Mutations in a nanobody against a Lentibacillus DUF2624 domain-containing protein

Target, the DUF2624 domain-containing protein (possibly one domain of it): MNDILKTIMMGKLKSLSEKELMGYARQYGFNLTQQEAQDMIAYIKQNQVDPFSEQGRTILFNDLASITDRQTAQKAERLFREIIKTYGIDHMF

Starting nanobody (VHH): QVQLQESGGGLVQAGGSLRLSCAASGSVSSISIMGWYRQAPGKQREFVAISSPYGLVYAGSVKGRFTISRDNAKNTVYLQMNSLEPEDTAVYYCNVKQGGEYYWGQGTQVTVSA

Structure prediction before any mutation:
């Protein structure tokens, strides 16, 4: 059951557009440059990411900090934590 | 200010290898993020390989074929490109990020023929 939900969530993550990502960031209180959004989307689509494990999240947000900067990655991690808490799915992470 | 000078581009047959170098001058921090990006005709510029205090990051399309390395004493970053494919044809740009600023080189052309 959790595997089906994880598969759906990964599908949505892998299909995320640059425009959608910039919109979500703005909605949640930070701006991404076009270059940063392009780089984050390319990273997500071309690499295996595992947001469901602690190690996978550490790798993901460290890689995003390398791609953008430390402050941007910290904001993105905060957004992720707020989303999973808001939807009541933080038990899966 | 950081100034970047790339070298090592050229024409190579598929399956071949090239090594790009980027010498950075000026005030370059040892904790800066240095890397390589590329832009093919009609496409957006995309990251290729990045060296940061947090580790190394590669684009999925180049993993296992490209290797980034960095010599902090010389403020130089290298990109070893092996098993080149025609799809790797692009202008390759050196990039340095520090102090909230992005610095770009002029780019070096890499052309991979079938």
């Amino acid at each position: 059951m959790n595997d089906i939900l994880k598969t759906i969530m990964m599908g949505k993550l892998k299909s995320l557009s640059e425009k959608e990502l910039m919109g979500y960031a703005r909605q949640y209180g930070f701006n991404l440059t076009q270059q940063e959004a392009q780089d984050m989307i390319a990273y997500i689509k071309q690499n295996q990411v595992d947001p469901f494990s602690e190690q996978g999240r550490t790798i993901l947000f460290n890689d995003l900090a390398s791609i953008t900067d430390r402050q941007t990655a910290q904001k993105a991690e905060r957004l992720f934590r707020e989303i999973i808490k808001t939807y009541g799915i933080d038990h899966m992470f | 200010q950081v100034q970047l000078q790339e070298s090592g581009g050229g024409l190579v047959q598929a399956g071949g290898s090239l090594r790009l170098s980027c010498a950075a001058s000026g005030s370059v921090s040892s904790i800066s993020i240095m890397g390589w990006y590329r832009q093919a005709p009609g496409k957006q510029r995309e990251f290729v390989a990045i060296s940061s205090p947090y580790g190394l990051v590669y684009a999925g399309s180049v993993k296992g074929r490209f290797t980034i390395s960095r010599d902090n004493a010389k403020n130089t970053v290298y990109l070893q490109m092996n098993s080149l494919e025609p799809e790797d044809t692009a202008v390759y740009y050196c990039n340095v990020k520090q102090g909230g600023e992005y610095y770009w080189g002029q780019g070096t052309q890499v052309t991979v023929s079938a």

The site was mostly helical. In the starting design, the nanobody framework, including Tyr37, Arg45 and Phe47, lay along target residues Gln35 to Asn47. The binding loops met a second target stretch, Asn62 to Arg70, through Ile33 in CDR1, Ile50, Ser52, Tyr54 and Val57 in CDR2, and Lys97 in CDR3. Numbering is sequential along each chain and follows no antibody scheme.

All structures and binding effects described here were computed, and none was measured. Each design was made from, and compared with, the best one so far, called the parent.

Design 1. Y54I, in CDR2, made predicted binding far weaker. The parent's Tyr54 had rested against target Asn62, Ala65 and Arg70, whereas the mutant could not be placed reliably on the target. A branched hydrocarbon may have been a poor match for this largely polar patch. The starting design remained the parent.

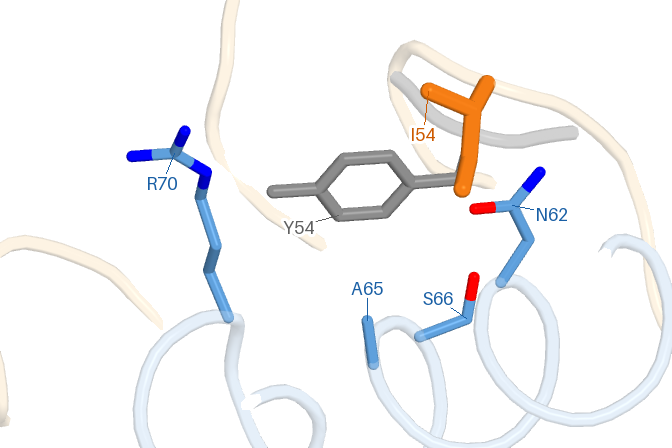
Y54I laid onto the parent's pose near target Asn62, Ala65, Ser66 and Arg70, with the old side chain gray, the new one orange and target residues blue. In every panel, a dashed line is a polar contact in that particular model; the description keeps to bonds found in a majority of the models.

Design 2. With Y54F+L56I, both in CDR2, predicted affinity fell sharply. Phenylalanine kept the ring of binder Tyr54 but lacked its hydroxyl, while binder Leu56 had only grazed target Asp63. No dependable pose emerged. The hydroxyl may have mattered, or the branching of isoleucine may have disturbed the loop, but the mutations could not be judged separately. Neither was kept.

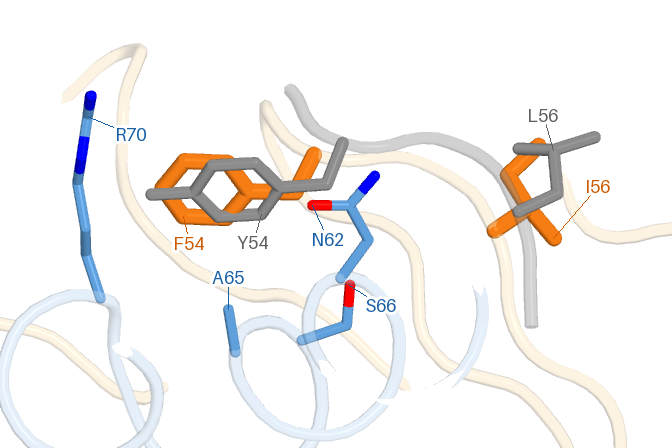
Y54F+L56I, with target Asn62, Ala65, Ser66 and Arg70.

Design 3. Y102H, in CDR3, left predicted binding about the same. Tyr102 had made only glancing contact with target Glu36, Ile67 and Thr68, and His102 formed a hydrogen bond to target Asp69. Elsewhere, binder Tyr37 traded its bond to target Asp39 for one to the Ile67 backbone, and binder Lys97 lost its bonds to the target backbone. Gains and losses apparently cancelled, and the parent stayed.

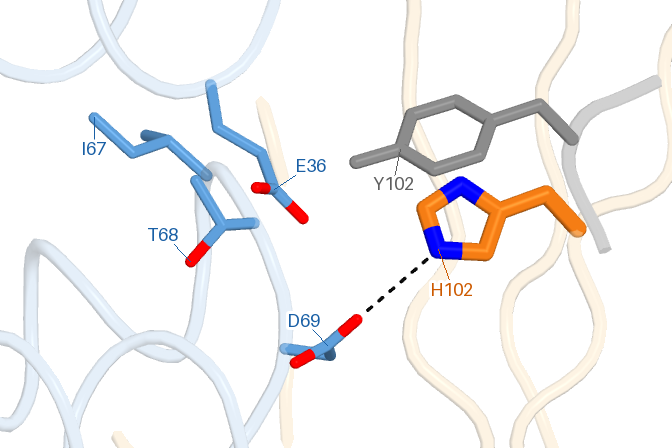
Y102H, with target Glu36, Ile67, Thr68 and Asp69.

Design 4. Y54D raised predicted affinity. Where the tyrosine had simply packed against the surface, Asp54 formed a salt bridge with target Arg70 and a hydrogen bond from its own backbone to target Asn62. Binder Lys97 also gained salt bridges to target Glu36 and Asp69. Pairing a carboxylate with the positive arginine probably supplied something the uncharged residues could not. This design became the parent.

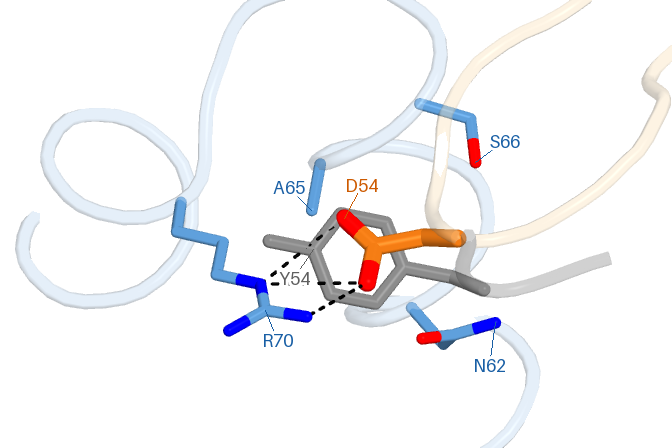
Y54D, with target Asn62, Ala65, Ser66 and Arg70.

Design 5. The predicted effect of I33D+S52Y, in CDR1 and CDR2, was strongly negative. Binder Ile33 had brushed target Ala65, Ser66 and Thr68, and binder Ser52 had sat against target Ser66 and hydrogen-bonded to it. The mutant gave no trustworthy complex. Added bulk at position 52, added charge at position 33 or both could have been responsible, and the pair was dropped.

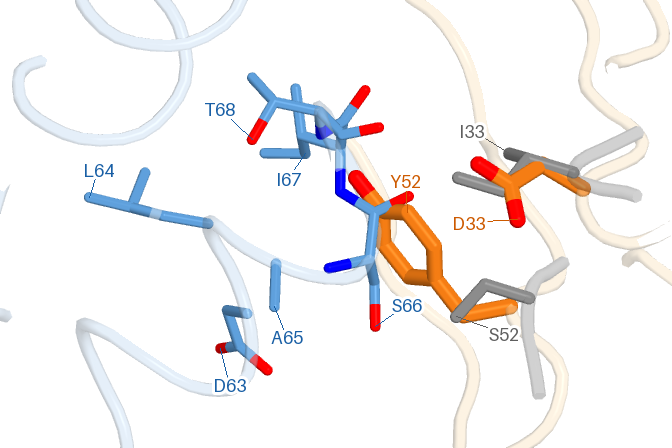
I33D+S52Y laid onto the parent's pose, with target residues Asp63 through Thr68.

Design 6. The S52Q design was expected to be a much weaker binder. Its placement was too uncertain to show whether anything replaced the bond from binder Ser52 to target Ser66. Glutamine can also form hydrogen bonds, so the likelier problem was its length, in a spot where CDR2 ran close to the target helix. The parent kept Ser52.

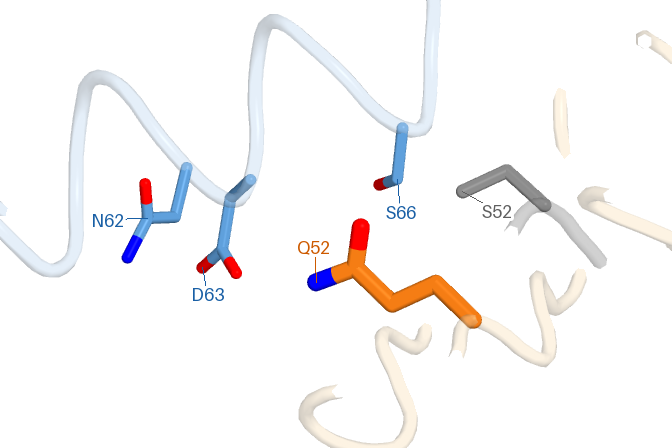
S52Q, with target Asn62, Asp63 and Ser66.

Design 7. K97I, in CDR3, caused a large fall in predicted affinity. Lys97 had formed salt bridges with target Glu36 and Asp69 and a hydrogen bond to the backbone of target Thr68. An isoleucine side chain can do none of this, and no reliable binding mode was found. This acidic part of the target seemed to call for a positive partner, and the lysine stayed.

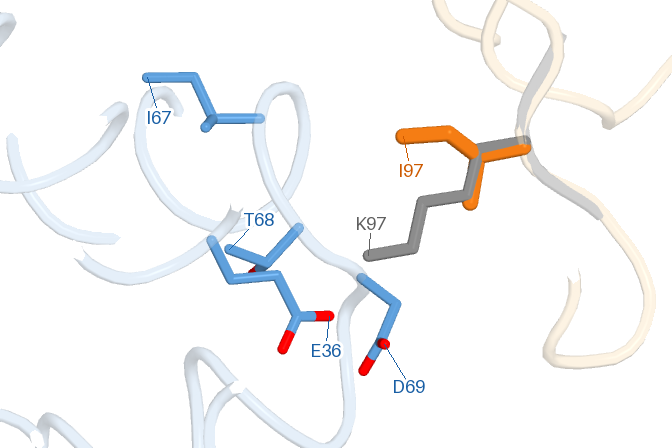
K97I laid onto the parent's pose, with target Glu36, Ile67, Thr68 and Asp69.

Design 8. Predicted binding was weaker with I50N, in CDR2. Ile50 had packed against target Ile67, while Asn50 hydrogen-bonded to the backbone of target Ser66 and Ile67. Nearby, binder Phe47 lost its packing with target Ala42 and Tyr43. The new polar bonds apparently did not repay the lost nonpolar contact, and the mutation was not carried forward.

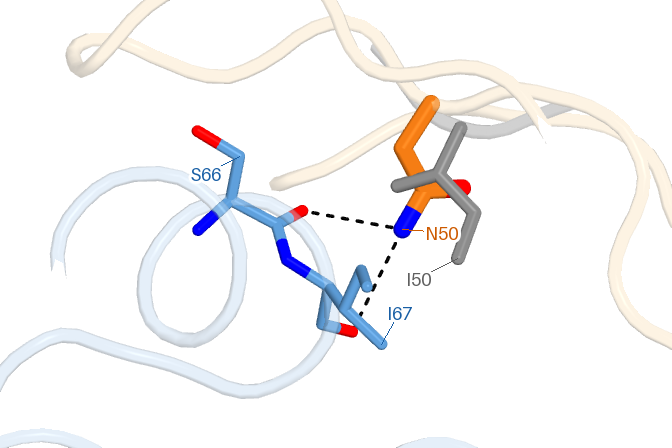
I50N, with target Ser66 and Ile67.

Design 9. I33N had a positive predicted effect. Ile33 had scarcely reached the target, but Asn33 hydrogen-bonded to the backbone of target Ser66, Ile67 and Thr68. Backbone groups near the end of a helix often lack partners, which may be why an amide suited this spot. Unlike the same substitution at binder position 50, it gave up little packing. The design became the parent, carrying I33N+Y54D.

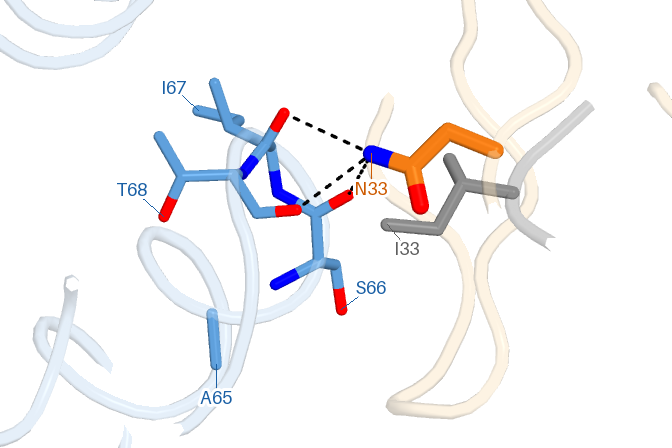
I33N, with target Ala65, Ser66, Ile67 and Thr68.

Design 10. Predicted affinity rose with S52G+G55N, both in CDR2. Gly52 retained only a light touch on target Ser66, giving up the serine's hydrogen bond. Asn55 kept the backbone bond that Gly55 had made to that residue, and its side chain added bonds to target Ser66 and the Asn62 backbone. The backbone of binder Leu56 also engaged target Ser66. The loop may have fitted the helix better, although neither mutation could be credited alone. Both entered the parent.

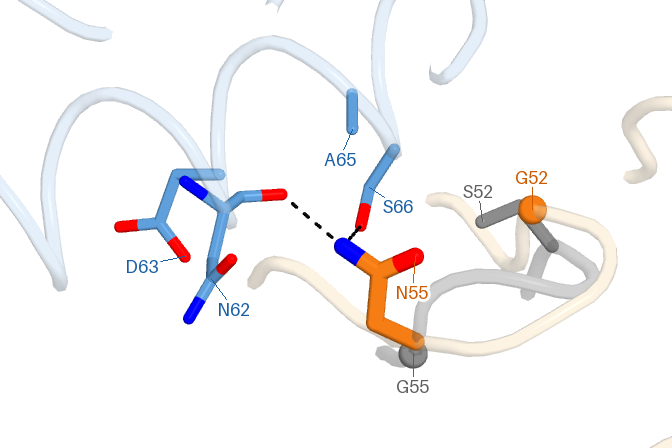
S52G+G55N, with target Asn62, Asp63, Ala65 and Ser66.

Design 11. Y102D made predicted binding much weaker. In this parent, Tyr102 lay against target Thr33 and Gln35, whereas Asp102 found no lasting contact. The nanobody shifted, and its Tyr37 lost both packing and hydrogen bonding with target Asp39. Removing the ring probably took away a support for the pose, and a negative charge near an acidic surface may have added to the cost. The parent was unchanged.

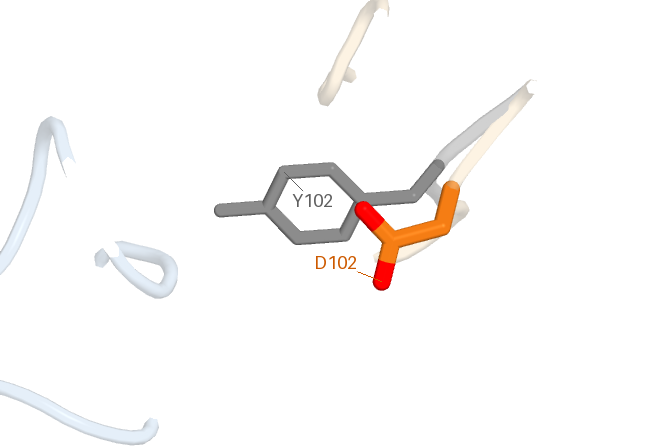
Y102D, with the parent laid onto the new pose and no target residue near enough to be drawn.

Design 12. N55D lowered predicted affinity. Asp55 preserved the bond from its backbone to target Ser66, but lost the side-chain bonds that Asn55 had made to target Ser66 and the Asn62 backbone. Aspartate resembles asparagine in shape, yet its carboxylate cannot donate a hydrogen bond and might have been repelled by target Asp63. The parent retained Asn55.

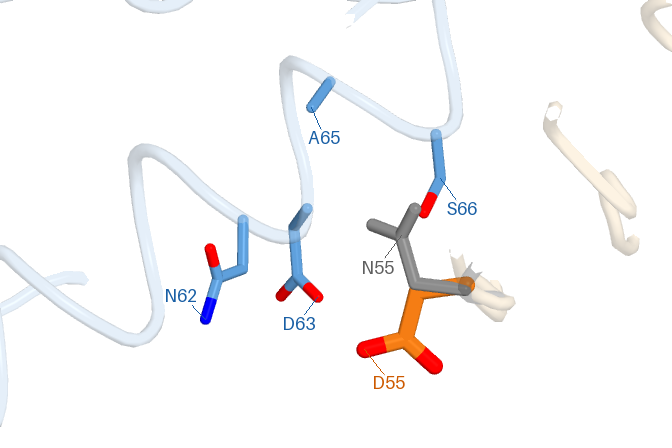
N55D, with target Asn62, Asp63, Ala65 and Ser66.

Design 13. I50K+K97S was expected to give a far weaker binder. Ile50 had packed against target Asp39 and Ile67; Lys50 lay against target Ser66 and Ile67 and bonded to the latter's backbone. Ser97 reached the backbone of target Thr68 but could not replace the lysine's salt bridge to target Glu36. The bridge from binder Asp54 to target Arg70 also disappeared. Lost charge pairing was a plausible cause, though each mutation's share was unknown, and both were discarded.

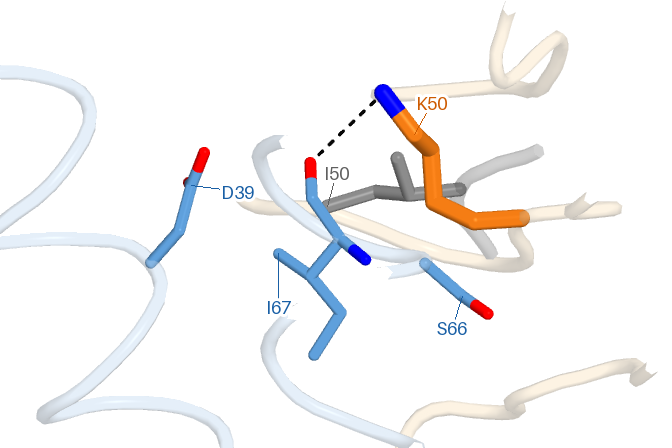
I50K, with target Asp39, Ser66 and Ile67.

Design 14. With Y102Q, predicted affinity fell steeply. Gln102 held no consistent contact in place of the tyrosine's packing against target Thr33 and Gln35. The nanobody again moved, and its Asn33 lost the bond to the backbone of target Thr68. Because glutamine is neutral, charge alone could not explain the results at this position. A missing ring fitted better, since histidine had been tolerated in an earlier parent. Tyr102 stayed.

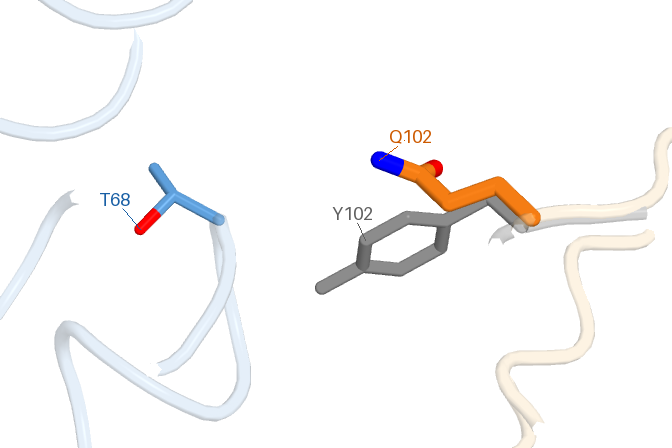
Y102Q, with the parent laid onto the new pose and target Thr68 drawn.

Design 15. The reversion N33I had a negative predicted effect. Ile33 packed against target Ser66 but could not make the asparagine's hydrogen bonds to the backbone of target Ser66 and Thr68. This agreed with design 9 and suggested that those bonds still mattered after CDR2 had changed. Asn33 was retained.

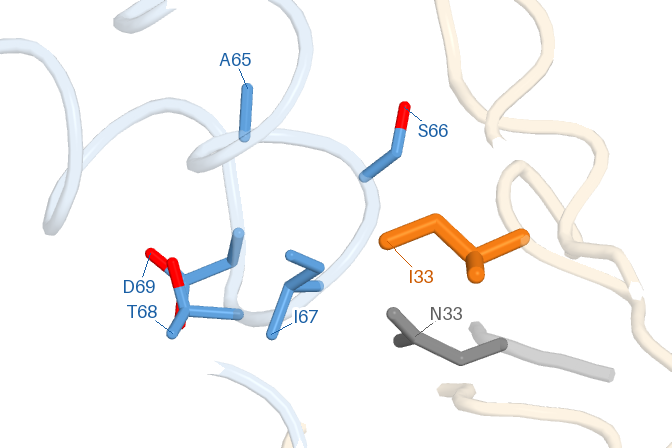
N33I, with target residues Ala65 through Asp69.

Design 16. N55S strengthened predicted binding. Ser55 kept the asparagine's hydrogen bonds to target Ser66 and the Asn62 backbone, and added packing against target Asn62 and a bond to target Asp63. Binder Asn33 also gained a bond to the backbone of target Ala65. A compact hydroxyl, able both to donate and to accept, seemed to fit this polar spot better than an amide or a carboxylate. This design became the parent.

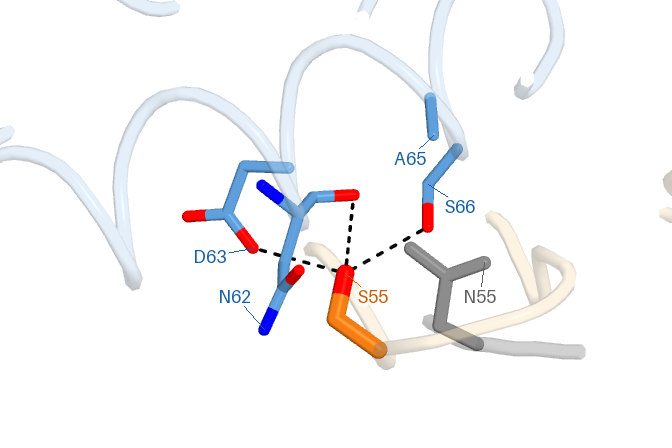
N55S, with target Asn62, Asp63, Ala65 and Ser66.

Design 17. Predicted affinity fell with N33Q. Asn33 had bonded to the backbone of target Ala65, Ser66 and Thr68, whereas Gln33 held only Ser66. Binder Lys97 also lost its salt bridge to target Asp69. The amide was the same, so the extra methylene probably carried it out of position. The mutation was not kept.

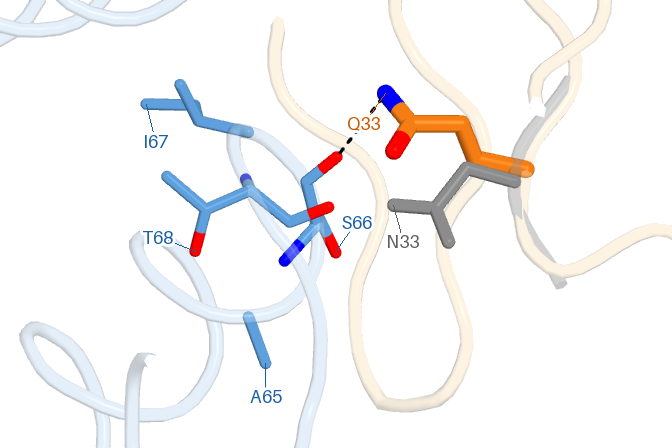
N33Q, with target Ala65, Ser66, Ile67 and Thr68.

Design 18. D54S left predicted binding far weaker. Ser54 still lay against target Asn62 and gained a bond from its backbone to target Ser66, but the salt bridge to target Arg70 was gone. Binder Asn33, Ile50 and Gly52 lost contacts as well. Being small and polar was apparently not enough, which pointed to charge as the aspartate's advantage. The parent kept Asp54.

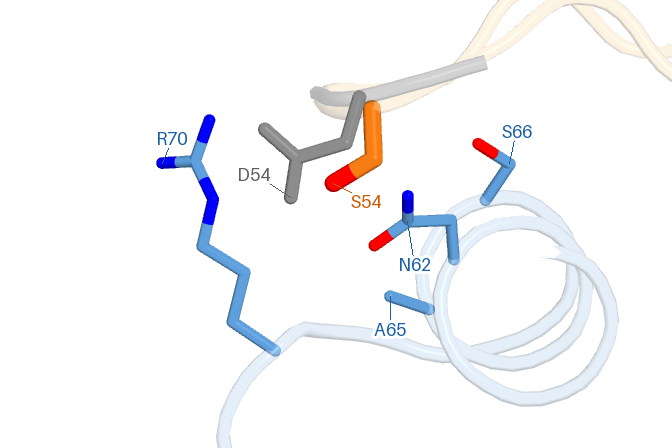
D54S, with target Asn62, Ala65, Ser66 and Arg70.

Design 16 was the best overall, differing from the start by I33N+S52G+Y54D+G55S. It was expected to be a far stronger binder than the starting nanobody, and its interface was modelled with confidence.

Final nanobody: QVQLQESGGGLVQAGGSLRLSCAASGSVSSISNMGWYRQAPGKQREFVAISGPDSLVYAGSVKGRFTISRDNAKNTVYLQMNSLEPEDTAVYYCNVKQGGEYYWGQGTQVTVSA

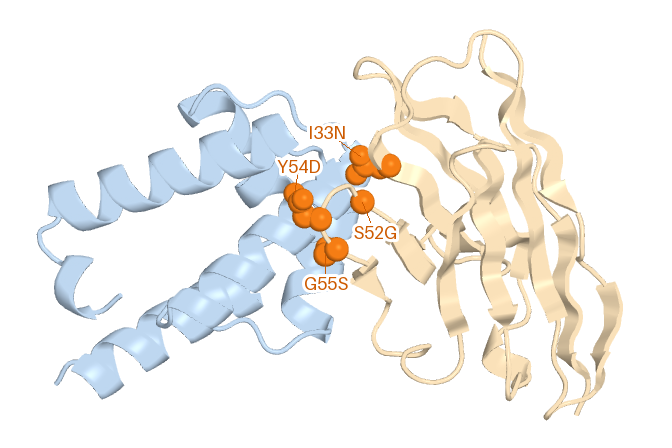
The whole final complex, with the target pale blue, the binder pale orange and the side chains that differ from the start as orange spheres.

Against this target, the predictions favored short polar side chains along the stretch from Asn62 to Arg70. On the binder, that meant asparagine at position 33 to bond with the target backbone, aspartate at 54 to pair with target Arg70, and serine at 55 to meet target Asn62, Asp63 and Ser66. They also favored a very small residue at binder position 52, nonpolar Ile50 against target Ile67, positive Lys97 between target Glu36 and Asp69, and an aromatic ring at binder position 102. The binder's framework residues Tyr37, Gln44, Arg45 and Phe47 covered the target helix from Gln35 to Tyr43, although no mutation tested them.

The changes to avoid in the binder, going by these predictions, were bulk at position 52, a longer or nonpolar side chain at 33, a carboxylate at 55, a polar replacement at 50, and loss of the charge at 54 or 97 or of the ring at 102. New hydrogen bonds appeared to help most where they cost little existing packing and left the key salt bridges intact.